Researcher: The target is UmuD, a subunit of DNA polymerase V from Enterobacteriaceae. The site spans several strands and their adjoining loops, and the binder is a nanobody.

Target sequence: MGFHIPASDYAVERLSLDSRLIPRPTSTYIMQSAETIWRVGIMKDAMLVVDSAATPVDGSIVVCQLNDELRLKRLRFSPVRCIEDLNYPDRHQMLTSETLIMGVVTYIINDARSAELDDCPVI

Starting nanobody: EVQVVESGGGLVQPGGSLRLSCAASGFTSPVGILLIGWYRQAPGNQHERVAIIYKEGNTNYPDSVKGRFTISRDNAKNTGYLQMNSLKSEDTAVYYCATKIPDSNGWLTKYWGQGTQVTVSS

Predicted structure:
Amino acid sequence: MGFHIPASDYAVERLSLDSRLIPRPTSTYIMQSAETIWRVGIMKDAMLVVDSAATPVDGSIVVCQLNDELRLKRLRFSPVRCIEDLNYPDRHQMLTSETLIMGVVTYIINDARSAELDDCPVI
Amino acid sequence: EVQVVESGGGLVQPGGSLRLSCAASGFTSPVGILLIGWYRQAPGNQHERVAIIYKEGNTNYPDSVKGRFTISRDNAKNTGYLQMNSLKSEDTAVYYCATKIPDSNGWLTKYWGQGTQVTVSS
Repeated sequence: MGFHIPASDYAVERLSLDSRLIPRPTSTYIMQSAETIWRVGIMKDAMLVVDSAATPVDGSIVVCQLNDELRLKRLRFSPVRCIEDLNYPDRHQMLTSETLIMGVVTYIINDARSAELDDCPVI
Repeated sequence: EVQVVESGGGLVQPGGSLRLSCAASGFTSPVGILLIGWYRQAPGNQHERVAIIYKEGNTNYPDSVKGRFTISRDNAKNTGYLQMNSLKSEDTAVYYCATKIPDSNGWLTKYWGQGTQVTVSS
């Protein structure tokens, strides 16, 4: 008796990541990481899903407008409100009225094939 | 296509006032305009940020214009405004509006206007 794969085992509907990853599409946007941040598992060119309406908690990765650039930082509330460098947590800045938090990073999507070598034959 | 159009520039005497407008259109993102910023450039100088306003209304100003310039926005009209009071000759520049708006694929994208001239002279 050979293998038979019943049609009922196949998904009839297309798998959609939007419904799984983006509960608030009216406040969610996408950014690309310009660099690798090893300590938090962000690869260069990673897709960052950012929710501008999400309430940050202690330890949230947030997008900040700093010095006319968008930067990723870790938000802390205790013992004081600050933003930490993601690679060097001992480096931090106090939150001020001039610190603009543009949203919470909710998902980091790395391209698992970005490190593969094109046209690198194995002999 | 997303368009950003500035208006309201002109010639004004020192101590005078101008109100700049920045209208954004042609975008489809339900997120809308996350950020509206005003920048200026005098001949031979780099761009200087003069005001930023967030979707939620938070603002930021450099010391050079703090207390004289006020940024505001009307989200229903997709329009930002820069009220410039107590103008000085040093404020003479081309003023540019920049916006950050997700594109049709969700990517946060920066769109610049063409600029509007502000001249402060007696």

Modeller: All structures and outcomes here are computed, with nothing measured in a lab. Numbering runs sequentially along each chain rather than following an antibody scheme, and every substitution is in the binder.

Researcher: The starting design is our baseline. In CDR3, W107 lies against the target's I30, M31, Q32 and M47. What does W107T do?

Modeller: Computed binding goes down sharply, and the variant has no reliable placement on the target. Threonine is probably too small to cover that largely hydrophobic patch.

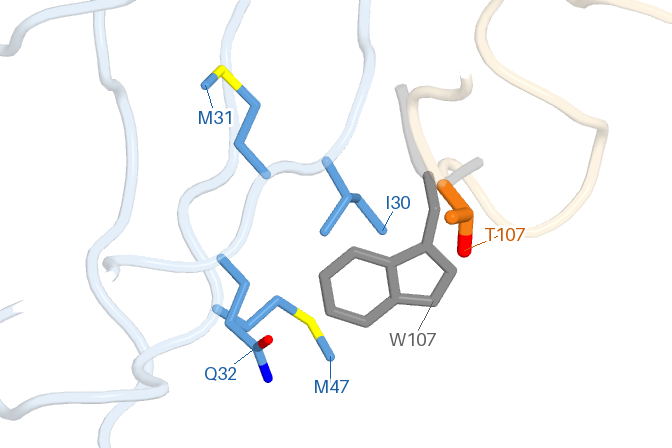
W107T is overlaid on the baseline pose by target I30, M31, Q32 and M47, with the old side chain gray, the new one orange and target residues blue. Dashes in these pictures mark polar contacts in a single prediction; the description keeps to bonds found in a majority of the models.

Researcher: What about I52L, Y54R and G106P together? In CDR2, I52 touches target Q65, while Y54 contacts target L100 and M102, hydrogen-bonding to the latter's backbone. In CDR3, G106 shares a backbone hydrogen bond with target I30.

Modeller: The combination is predicted to be very harmful, leaving no trustworthy pose. Proline lacks a backbone NH and could disrupt the pairing with I30, but its effect isn't isolated.

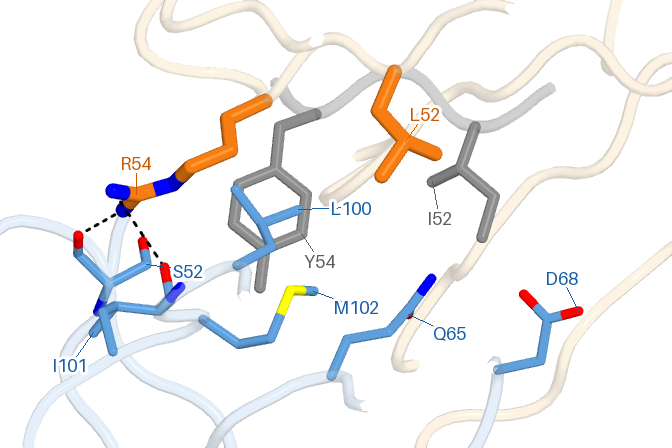
Y54R and I52L appear with target S52, Q65, D68, L100, I101 and M102.

Researcher: And L34M, G106V and L108Y? L34 in CDR1 rests on target Y29. L108 in CDR3 touches target Y29 and M31 and, like G106, pairs with the backbone of target I30.

Modeller: Computed binding goes far down, and no dependable complex emerges. Bulkier residues may crowd the backbone pairing, though any of the three could be responsible.

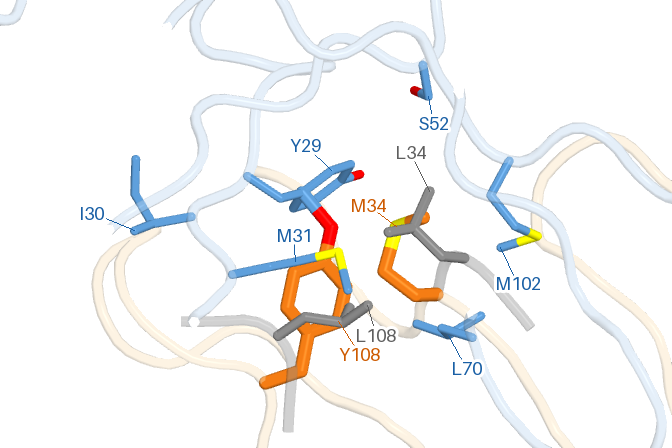
L108Y and L34M are shown with target Y29, I30, M31, S52, L70 and M102.

Researcher: K100 in CDR3 hydrogen-bonds to target Q65. How does K100R fare?

Modeller: It is predicted to be helpful and becomes the baseline. Arginine keeps that bond, adds one to the backbone of target D68 and leans on target L70, plausibly thanks to its longer reach and extra donors. Binder Y39 replaces binder R49 against D68, and binder I52 shifts from target Q65 to L100.

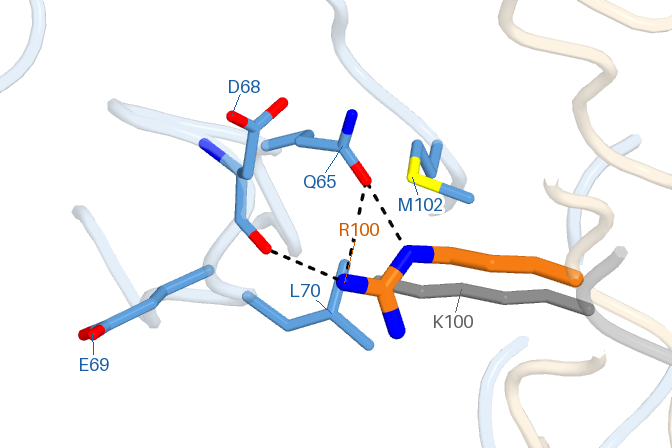
K100R is drawn with target Q65, D68, E69, L70 and M102.

Researcher: Take W107S, L108Y and K110N, all in CDR3. W107 covers its hydrophobic patch, L108 meets target Y29 and I30, and K110 grazes target D68.

Modeller: This variant is predicted to be very harmful, and its pose is uncertain. Losing the ring at 107 may be enough, judging by W107T.

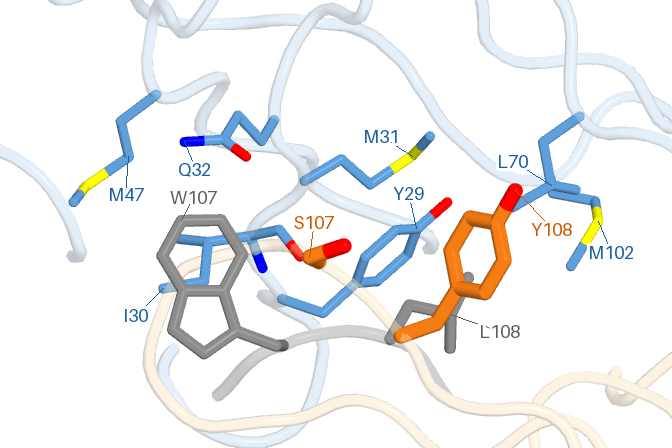
L108Y and W107S are overlaid on the baseline pose by target Y29, I30, M31, Q32 and M47.

Researcher: T59 in CDR2 brushes target S97. What happens with T59S?

Modeller: Computed binding is essentially unchanged, so the baseline stays. Serine makes no lasting target contact, suggesting that threonine's methyl group contributes little.

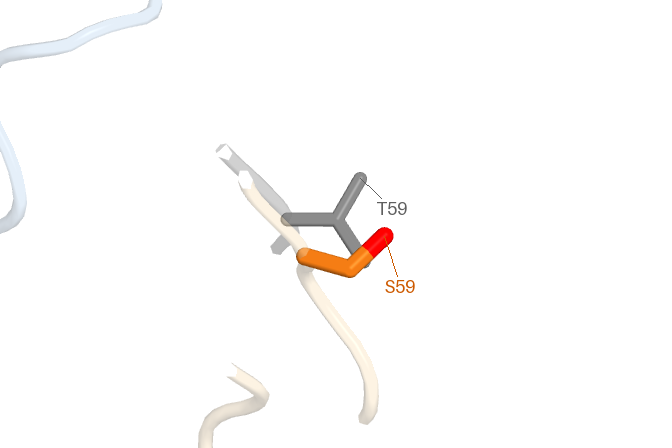
T59S is shown with no target residue near enough to draw.

Researcher: How about R100L, G106K and K110H? R100 engages target Q65, D68 and L70, G106 pairs with target I30, and K110 skims D68.

Modeller: Computed binding goes down steeply, with no convincing pose. Leucine cannot make arginine's side-chain hydrogen bonds, and lysine may fit poorly where glycine sits, but the effects can't be separated.

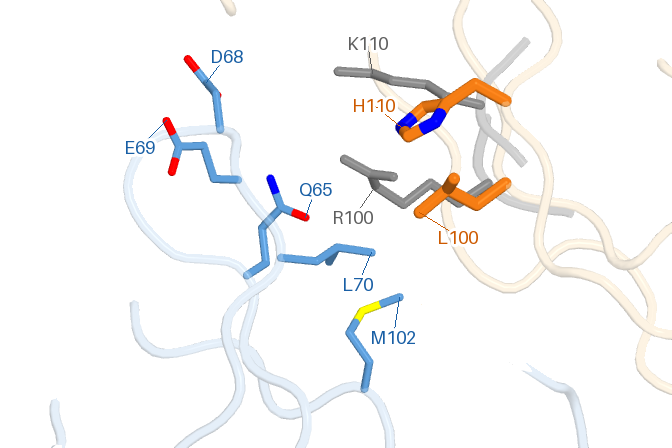
R100L and K110H appear with target Q65, D68, E69, L70 and M102.

Researcher: V31 in CDR1 sits against target T26 and S27. What does V31Y do?

Modeller: It is predicted to be harmful and is not kept. Tyrosine additionally reaches target T28 and Y29 and hydrogen-bonds to target S52. Elsewhere polar contacts form, but binder P30, I52 and N60 lose packing, so the larger ring may nudge the nanobody out of position.

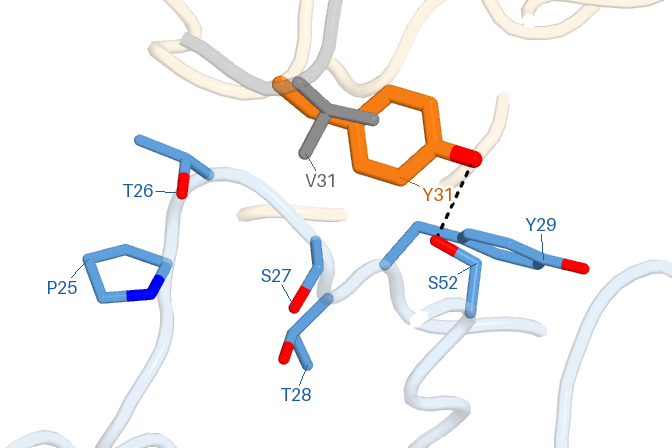
V31Y is drawn with target P25, T26, S27, T28, Y29 and S52.

Researcher: Consider L34E, R100Q and P102S. L34 and CDR3's P102 both touch target Y29, while R100 bonds to target Q65 and D68.

Modeller: Together they are predicted to be very harmful, and the binder cannot be placed reliably. Stripping nonpolar contacts from Y29 and shortening the side chain at binder position 100 could both contribute.

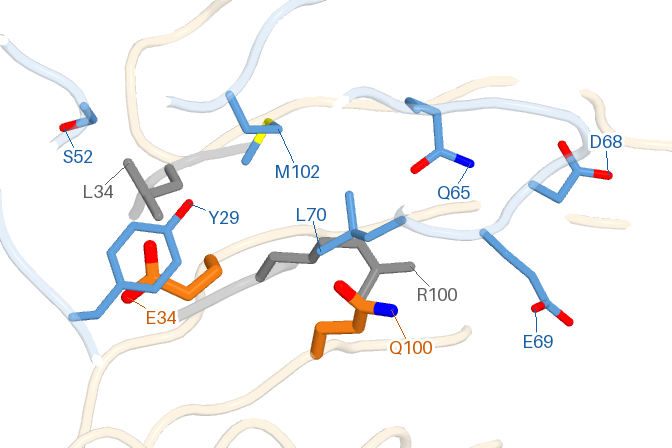
R100Q and L34E are shown with target Y29, S52, Q65, D68, E69, L70 and M102.

Researcher: What of I52Y, N60I and L108V? I52 touches target L100, N60 in CDR2 contacts target E98 and bonds to its backbone, and L108 meets target Y29 and I30.

Modeller: Computed binding goes down a long way, so the baseline holds. Y52 hydrogen-bonds to target D68, I60 lies against target S97, E98 and L100, and V108 still touches Y29. The backbone bonds to E98 and I30 are gone, which may explain the drop without singling out one substitution.

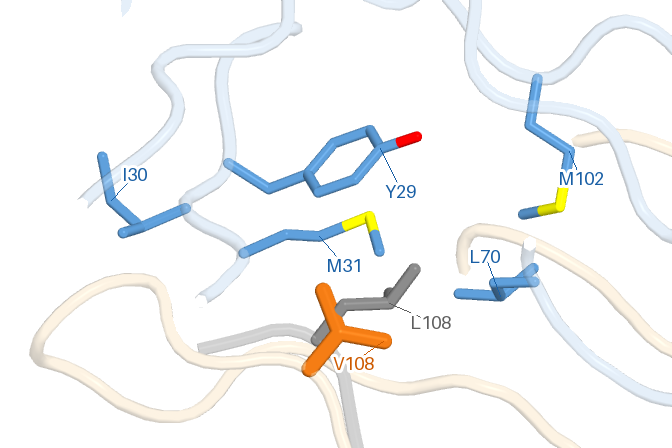
L108V appears with target Y29, I30, M31, L70 and M102.

Researcher: Y54 rests on target M102 and bonds to its backbone. How does Y54N compare?

Modeller: Computed binding goes up, making this the baseline. Asparagine contacts target L100 and hydrogen-bonds to the backbone of target I101. A compact amide seems to suit this stretch of main chain better than a bulky ring.

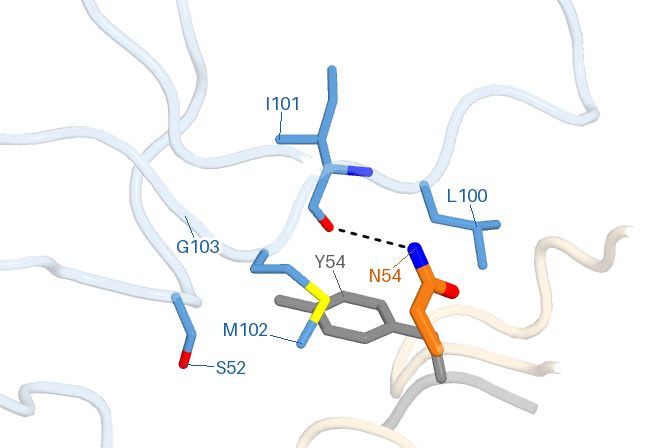
Y54N is drawn with target S52, L100, I101, M102 and G103.

Researcher: And L108G alone, where leucine touches target Y29 and pairs with target I30?

Modeller: That is predicted to be very harmful. Glycine keeps no stable contact, even through its backbone. Leucine's packing probably holds the main chain in place for pairing.

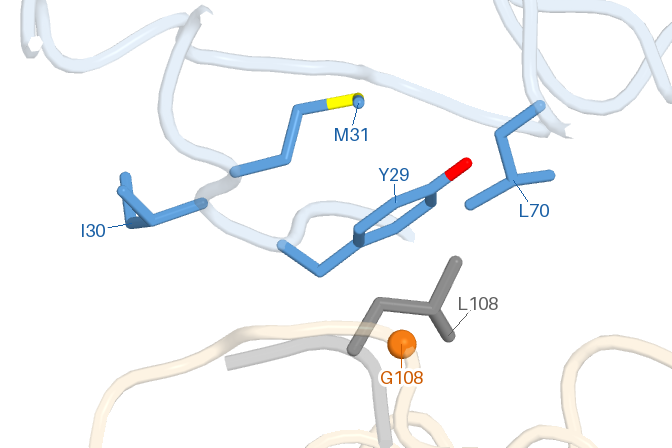
L108G is shown with target Y29, I30, M31 and L70.

Researcher: W107 still covers target I30, M31, Q32 and M47. What about W107F?

Modeller: It is predicted to be harmless, with no clear gain, so the baseline keeps tryptophan. Phenylalanine retains I30 and M47, and binder K55 gains a bond to the backbone of target T26. A smaller aromatic ring apparently covers enough of the patch.

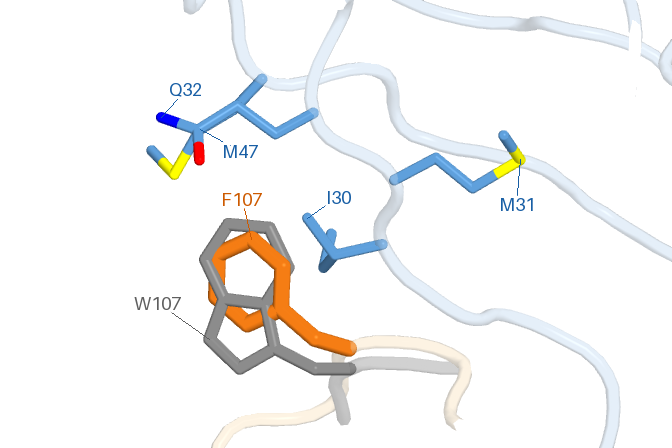
W107F appears with target I30, M31, Q32 and M47.

Researcher: Within CDR2, how do I52Y, E56H and T59L fare? I52 touches target L100, E56 grazes target S52 and I101, and T59 brushes target S97, E98 and L100.

Modeller: The trio is predicted to be helpful and becomes the baseline. Y52 hydrogen-bonds to target Q65, D68 and the N67 backbone while packing against Q65, N67 and L100. H56 bonds to the backbone of target S52, binder K55 also bonds to that serine, and L59 stays peripheral. Binder V31 loses target T26. The added hydrogen bonds plausibly drive the gain, though no substitution is isolated. The earlier drop involving I52Y may therefore reflect its companions or its different baseline.

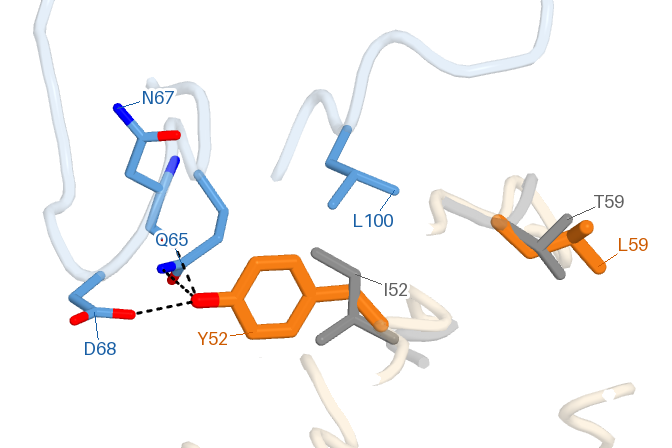
I52Y and T59L are drawn with target Q65, N67, D68 and L100.

Researcher: N60 bonds to the backbone of target E98 and touches target L100. What does N60Y do?

Modeller: Computed binding goes down, and asparagine stays. Tyrosine lies against E98 without the backbone bond. Binder R49 gains contact with target N67 and binder K55 switches from target S52 to T26, while binder N54 and N58 lose their contacts with target L100 and S97, respectively. The ring probably unsettles CDR2's fit along this loop.

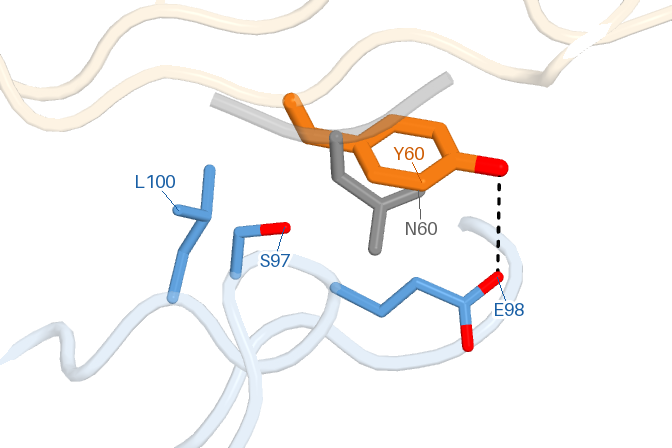
N60Y is shown with target S97, E98 and L100.

Researcher: Which design is best overall?

Modeller: The one carrying I52Y, Y54N, E56H, T59L and K100R. Its computed binding is far above the starting design's, and its interface is predicted with confidence.

Final nanobody: EVQVVESGGGLVQPGGSLRLSCAASGFTSPVGILLIGWYRQAPGNQHERVAYINKHGNLNYPDSVKGRFTISRDNAKNTGYLQMNSLKSEDTAVYYCATRIPDSNGWLTKYWGQGTQVTVSS

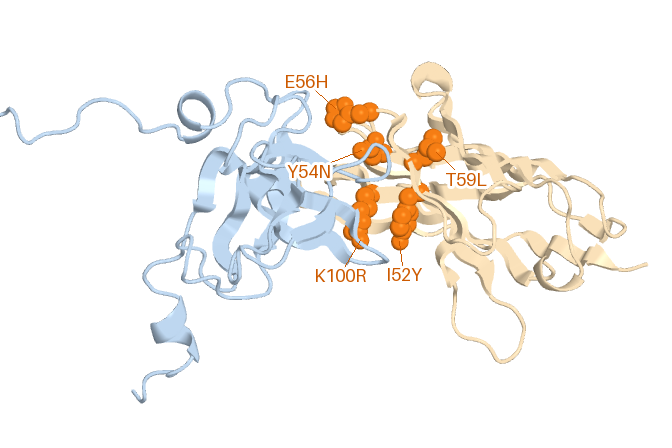
The whole final complex shows the target in pale blue and the binder in pale orange, with side chains that differ from the start as orange spheres.

Researcher: What does this target want from a binder?

Modeller: The predictions favor a CDR3 whose backbone pairs with target I30, with an aromatic at 107 and leucine at 108. Keeping binder G106, L34 and P102 looks prudent, although they change only in combinations. At binder position 100, arginine is favored for reaching target Q65, D68 and L70.

In CDR2, they favor asparagines at 54 and 60 that bond to the target's backbone, plus Y52, H56 and L59 as a set. They disfavor small polar residues at 107, glycine at 108 and tyrosine at 31 or 60. Added contact appears to help most when it preserves the backbone hydrogen bonds and the packing around them.